# Fitting a nanobody to a charged patch on a CGGC domain

A charged surface is awkward to bind. Water already suits its side chains, so a binder that covers them must supply polar partners of its own while finding nonpolar surface to rest against. The site on this target, a CGGC domain-containing protein from Bacillota, poses that problem with a mix of aspartates, lysines, exposed backbone and hydrophobic side chains.

Every structure and binding change described here is a computational prediction, not an experimental observation.

Target sequence: MANVLIVACNKIRDISCIACLKCFKAAQLKEGEFARYDSVQIAGLSGCGDCPGLVMPKVGLVMEMADYLLQDVDAIHLATCMVRAKNTAACPIDLNDIKAKLEAKYGKPVVIGTHNY

Starting nanobody: QLQLVESGGGLVQAGGSLRLSCTASGFRRNVGWFRQGPGKEREFVASIINKVKFEYYADSVKGRFTISRDNAKNTLYLQMNSLKSEDTAVYYCATNKSSSSNFRKPENMKYWGKGTRVTVSS

The two are predicted to dock like this:
Amino acid sequence: MANVLIVACNKIRDISCIACLKCFKAAQLKEGEFARYDSVQIAGLSGCGDCPGLVMPKVGLVMEMADYLLQDVDAIHLATCMVRAKNTAACPIDLNDIKAKLEAKYGKPVVIGTHNY
Amino acid sequence: QLQLVESGGGLVQAGGSLRLSCTASGFRRNVGWFRQGPGKEREFVASIINKVKFEYYADSVKGRFTISRDNAKNTLYLQMNSLKSEDTAVYYCATNKSSSSNFRKPENMKYWGKGTRVTVSS
């Protein structure tokens, strides 16, 4: 069972994906970027930390809480809404840069994307 | 209790190949290979996250070493090709302490194997 953390765009997730239902449904059905796993569950959902982006400190707090709760986190997904935020909200976050920094800090795969549109 | 046993070390000529094995009573978390060369500290070589099929390599071994896992045999492998004298070291397999620990750092490993010696002659 892969335990995944989802990082979503605080600005547009409740405009385009209301309550992150597309991410939860895609994980439930193993669709989109979750199809890579034999089995998957969402271990947590975090925001991007608002503009201009505080992903690194937000994930830091999430990982500290996960350790306190004895919750595994095996992979991190930068949700599809973060991908869309570049075009729809002029988001300054460089997803490839954040992916590289998170992978370097935690030694875990970081996947850009969650659900299909 | 987790026991890690390395094997497959030996003497090999530069440019040659060697395959290391690590057998465990059960892999539950991140596992990886580390090494300690003469007069050096332990350093990261390669790691794999079992649940998500993720492999990562130190820059010094990328393209030459391949980590893999056989779930049926509870065995972790390190295929080492194009060996150099700089690869001479005792090789260890290890597992990390916790989910948030950077498993690429030796200080974050909880369980270590005894090591297997690899000597690369020039």

Numbering runs sequentially along each chain, without an antibody scheme. A script picks the swaps, all in the nanobody, and each variant is compared with its parent, the best design so far.

## CDR3 and the target's helices

Q: Binder K51 forms salt bridges with target D72 and D74, S99 hydrogen-bonds to target V73 and K108, and S100 touches target M63 and D67. Would the K51S, S99L, S100L variant bind better or worse than the parent?

A: Neither; the prediction is about the same, so the parent stays. S51 hydrogen-bonds to target D74, and both leucines lie against the helix around target D67. New packing may offset the lost polar contacts.

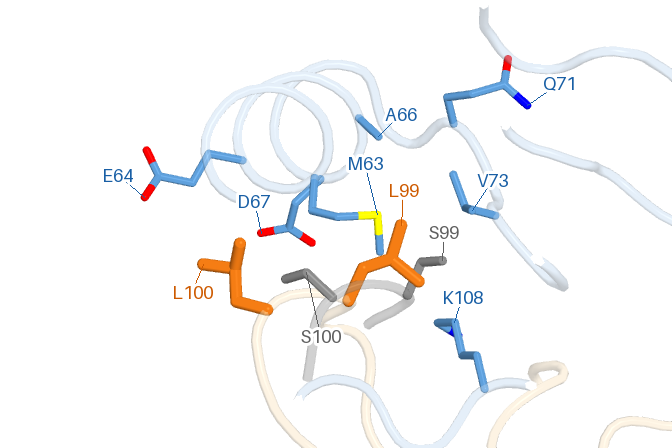
S99L and S100L near target M63, A66 and D67, with old side chains gray, new ones orange and target residues blue. Each close-up shows one of several predicted models, with close polar atoms joined by dashes; some don't hold up in repeat predictions, and the text doesn't count them.

Q: Binder F54 rests on target K108 and P109, S100 hydrogen-bonds to target D67, and N102 to the backbone of target A104 and K105. After F54I, S100R and N102D, does the nanobody bind more or less avidly?

A: Less avidly, the model suggests. No reliable pose emerges, so contacts cannot identify the cause.

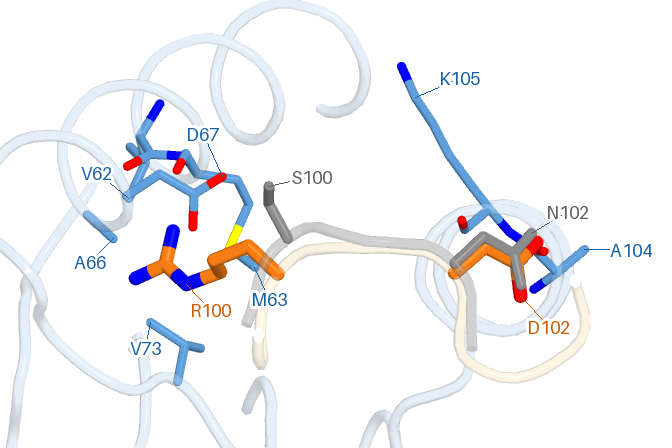
S100R and N102D laid onto the parent's pose, near target M63, D67, A104 and K105.

Q: Binder F103 only grazes target G107 and K108. Is binding lost with F103W?

A: No, predicted binding is preserved, and the parent stays. Tryptophan adds a hydrogen bond to the backbone of target G107, which may merely replace one with water.

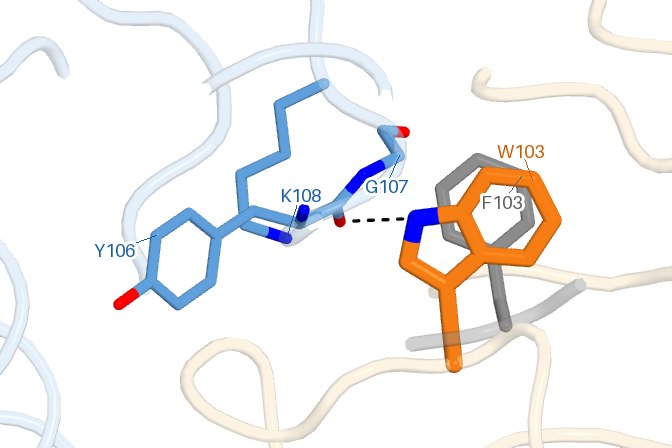
F103W beside target Y106, G107 and K108.

Q: Binder R104 hydrogen-bonds to the backbone of target E103 and leans on target G107. Is the R104H variant worse at binding than the parent?

A: No, they are computed to be comparable, and the swap is left behind. Histidine engages target A104, while binder F54 and Y56 gain packing. This may balance hydrogen bonds lost by binder S99 and N102.

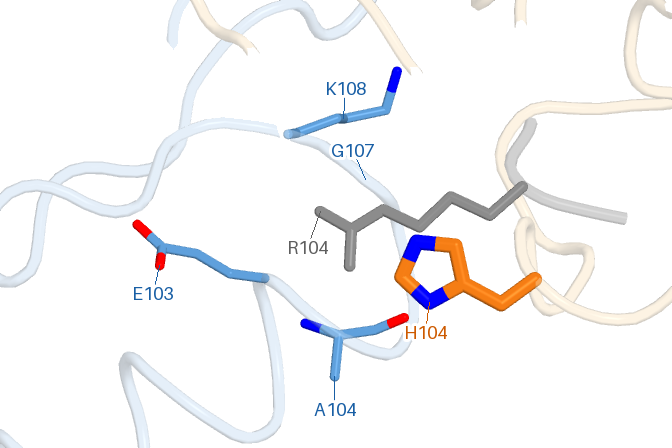
R104H near target E103, A104 and G107.

Q: Binder S98 scarcely reaches target D67. Would the S98L variant bind better or worse than the parent?

A: Far better, by prediction, and it becomes the parent. Leucine settles against target D67, and binder S100 gains contact with target Y106. Even aspartate has some nonpolar surface; leucine probably covers it and helps seat the loop.

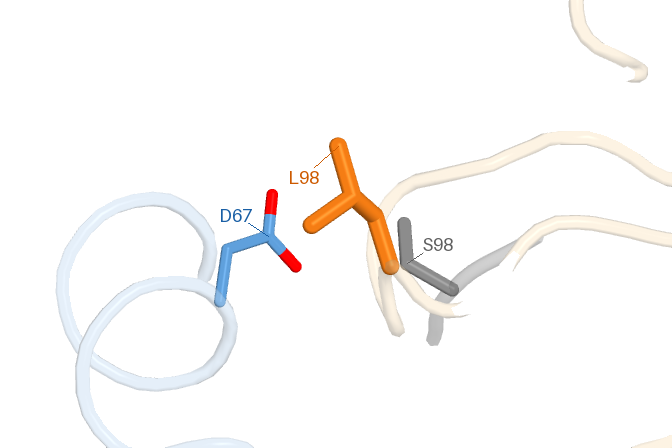
S98L beside target D67.

## Around target D74, K108 and P109

Q: Binder K51 pairs with target D72 and D74, F54 covers target K108 and P109, and S99 hydrogen-bonds to target D67, V73 and K108. After K51S, F54Y and S99A, is binding more or less avid?

A: More avid, in the model, and all three swaps carry forward. S51 hydrogen-bonds to target D74, and Y54 rests on target P109. A99 keeps its backbone hydrogen bonds and sets its methyl group against target V73, a plausible hydrophobic match, though no single swap can claim the gain.

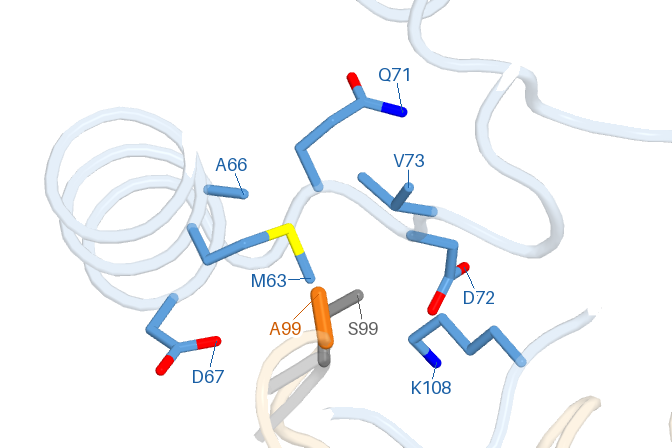
S99A among target D67, V73 and K108.

Q: Binder I49 sits against target D74 and K108, while binder N96 and K105 have no lasting target contact. Is binding lost with I49Y, N96K and K105Y?

A: Yes, predicted binding declines sharply. The nanobody cannot be placed with confidence, leaving the cause open.

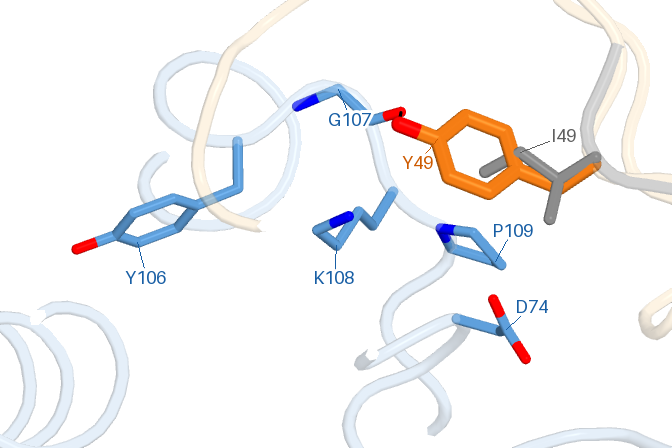
I49Y near target D74, G107, K108 and P109.

Q: Binder N30 brushes target D74 and K108, I49 presses on both, and K53 pairs with target D38. Is the N30A, I49Y, K53D variant worse at binding than the parent?

A: Yes, it is predicted to be worse. Y49 trades target D74 for G107, A30 and D53 make no steady contact, and binder R29 and S51 lose their bonds to target D74. Leaving that aspartate may hurt, as may putting a negative charge near target D38.

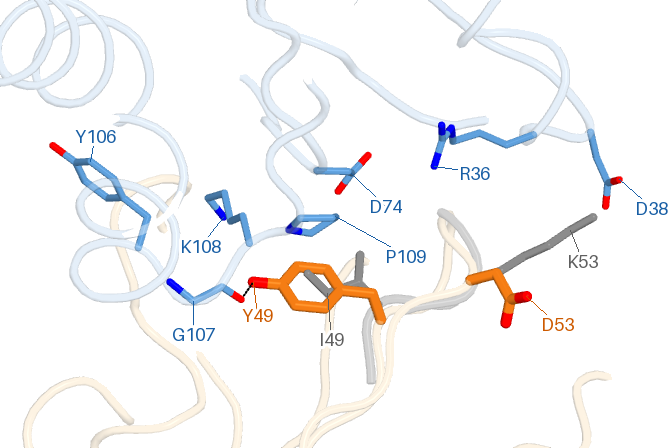
I49Y and K53D with target D38, D74, G107 and K108.

Q: Binder V31 has no stable target contact, I49 meets target D74 and K108, and K97 skims target D72. Would the V31M, I49F, K97R variant bind better or worse than the parent?

A: Better, the model predicts, making this the new parent. F49 extends the packing to target P109, R97 forms a salt bridge with target D72 and contacts target L70, and binder N30 gains a hydrogen bond to target D74. M31 still finds no steady partner. The flat ring and arginine's broad charged tip may both help, but their contributions are not separated.

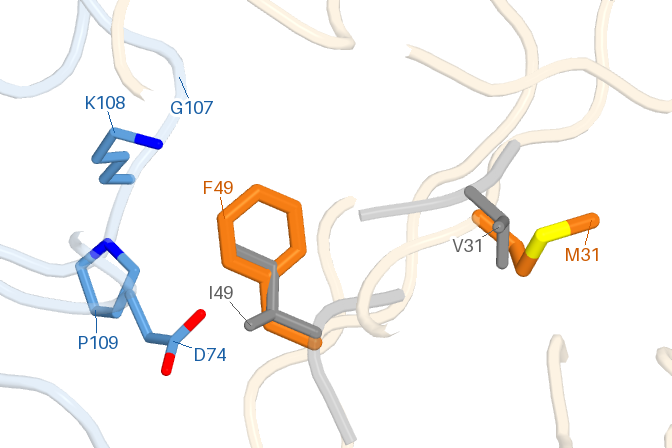
I49F and V31M with target D74, K108 and P109.

## The acidic stretch from target D67 to D74

Q: Binder K53 pairs with target D38, R97 holds target L70 and D72, and L98 covers target D67. After K53G, R97Y and L98R, does the nanobody bind more or less avidly?

A: Much less avidly, by prediction. R98 gains a salt bridge to target D67, but binder position 53 loses its bridge to target D38, and positions 29 and 97 lose theirs to target D72. The new ion pair apparently cannot make up for the other changes.

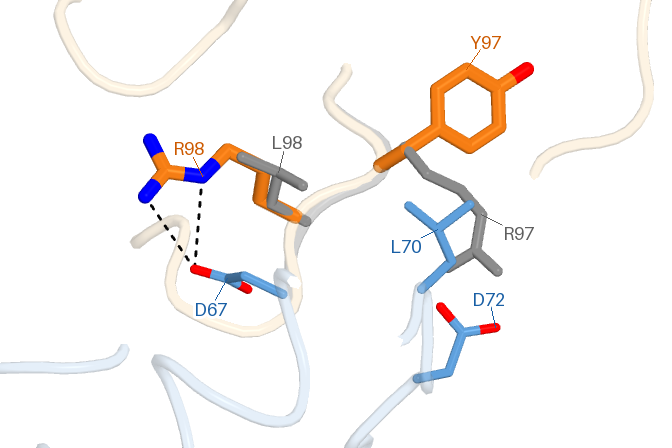
R97Y and L98R beside target D67, L70 and D72.

Q: Binder N30 and S100 hydrogen-bond to target D74 and D67 respectively, and R104 lies on target G107. Is binding lost with N30K, S100K and R104H?

A: Yes, computed binding falls steeply, with no dependable pose. R104H alone is tolerated in an earlier parent, so suspicion falls on the lysines, which may be too long despite their complementary charge.

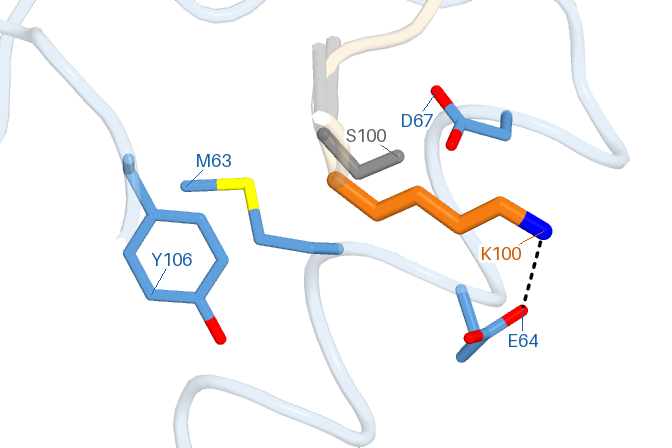
S100K near target M63, E64, D67 and Y106.

Q: Binder N30 donates a hydrogen bond to target D74. Is the N30F variant worse at binding than the parent?

A: Yes, far worse in the model. The ring finds no steady contact, binder F49 slips off target D74, and R97 stops packing against target L70. The damage seems to spread beyond one missing bond.

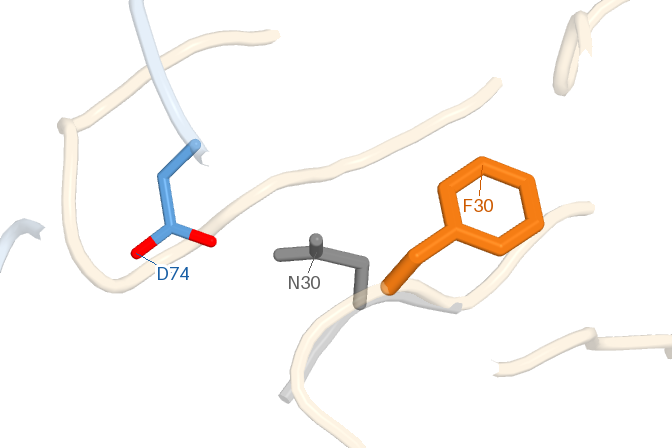
N30F beside target D74.

Q: Binder R29 engages target M1, D72 and D74, F49 covers target D74, K108 and P109, and R97 holds target L70 and D72. Would the R29H, F49N, R97F variant bind better or worse than the parent?

A: Neither; predicted binding is about the same, and the parent stays. Both arginines' salt bridges vanish. N49 now hydrogen-bonds to target D74 in place of binder N30 and S51, and S51 turns to the backbone of target M1. These contacts do not fully explain why so much loss is tolerated.

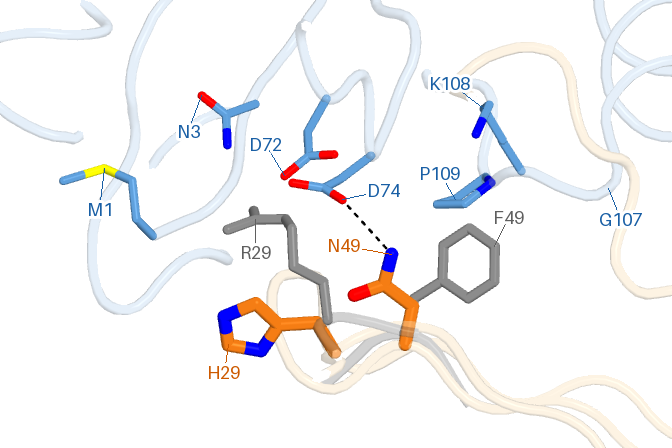
R29H and F49N with target M1, D72, D74 and K108.

## The flanks at target D38 and G107

Q: Binder K53 makes a salt bridge with target D38. After K53H, is binding more or less avid?

A: Apparently neither; modelled binding looks unchanged, and the parent keeps lysine. Histidine only brushes target R36 and D38, suggesting that this bridge contributes little.

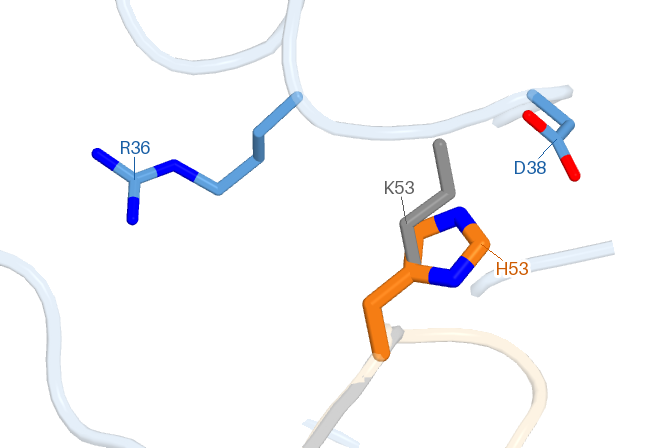
K53H beside target R36 and D38.

Q: Binder V52 nestles among target A2, Y37, D74 and P109, L98 meets target D67, and N102 hydrogen-bonds to the backbone of target A104 and K105. Is binding lost with V52F, L98K and N102F?

A: Yes, it is expected to drop greatly, and no trustworthy pose results. Crowding at valine's niche is one possibility, but the favorable leucine and asparagine's polar amide disappear too.

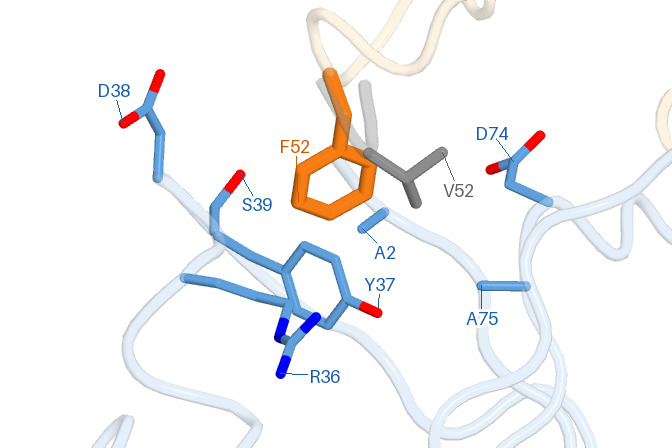
V52F laid onto the parent's pose, near target A2, Y37 and D74.

Q: Binder S51 hydrogen-bonds to target D74, A99 fits against target V73, and R104 against target G107. Is the S51V, A99V, R104F variant worse at binding than the parent?

A: Yes, much worse by prediction. All three new side chains add packing, but target D74 loses its hydrogen bonds from binder positions 30 and 51 and its contact with binder F49. Covering a carboxylate while removing its polar partners is a likely cost.

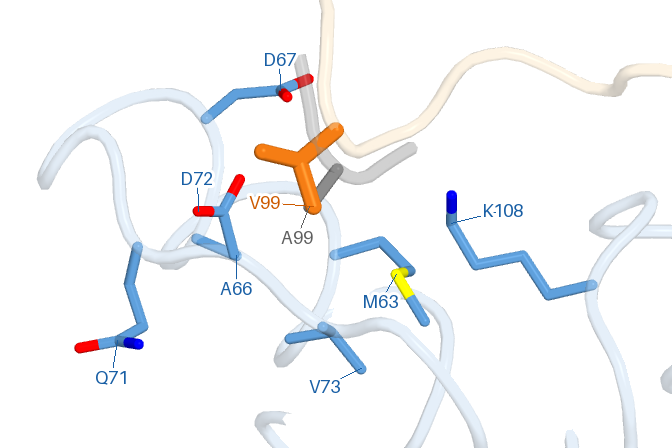
A99V among target A66, D67, D72 and V73.

Q: Binder F49 spans target D74, K108 and P109. Would the F49W variant bind better or worse than the parent?

A: Far worse, according to the model. Tryptophan rests on target G107 instead, and binder N30 loses its bond to target D74. The larger ring probably cannot fit where phenylalanine sits.

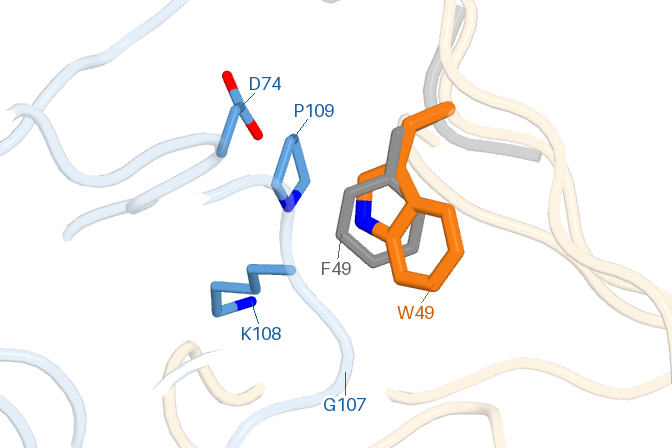
F49W near target D74, G107, K108 and P109.

Q: Binder R104 lies against target G107. After R104K, does the nanobody bind more or less avidly?

A: Much less avidly, the calculation suggests. Lysine keeps the charge but holds no steady contact, and binder F49 leaves target D74. Given the earlier tolerance of histidine, a flat, polar group may matter more here than charge.

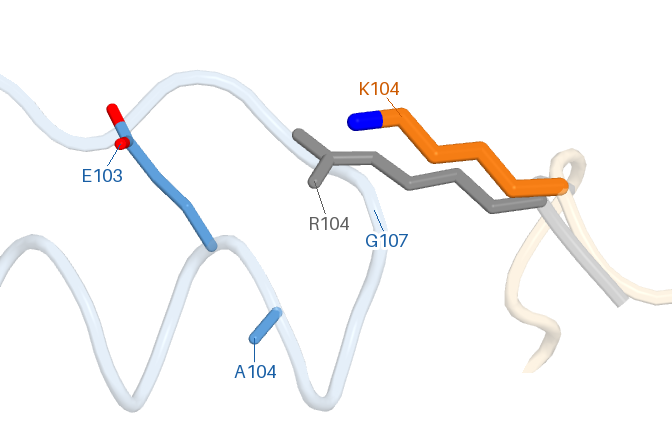
R104K near target E103, A104 and G107.

## The whole interface

The best design carries V31M, I49F, K51S, F54Y, K97R, S98L and S99A. It is predicted to bind far better than the start, with a confidently modelled interface.

Final nanobody: QLQLVESGGGLVQAGGSLRLSCTASGFRRNMGWFRQGPGKEREFVASIFNSVKYEYYADSVKGRFTISRDNAKNTLYLQMNSLKSEDTAVYYCATNRLASSNFRKPENMKYWGKGTRVTVSS

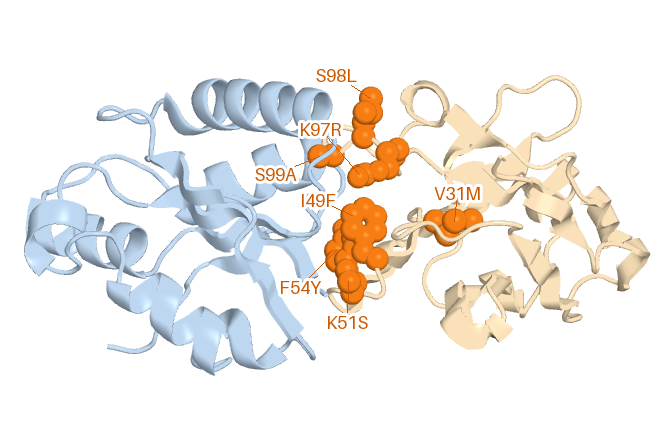
The final complex, with the target pale blue, the binder pale orange and side chains that differ from the start as orange spheres.

Along the target helix bearing D67, the predictions favor leucine at binder position 98, the only swap to bring a large gain alone. Next to it, small A99 and S100 hydrogen-bond to target D67. Every variant with lysine or arginine at binder position 98 or 100 fares worse, although always alongside other swaps.

Around target D74, they favor compact polar partners, binder N30 and S51, beside F49, V52 and Y54 packed against target P109. At the other helix, binder N102 bonds to the target backbone, and position 104 suits arginine, with histidine tolerated in the starting design. The salt bridges from binder R29, K53 and R97 appear replaceable in some settings.

The predictions argue against phenylalanine at binder position 30, tryptophan and possibly tyrosine at 49, lysine at 104, and stripping target D74 of hydrogen-bond partners. Charged as this site is, they reward a close fit more consistently than an added opposite charge.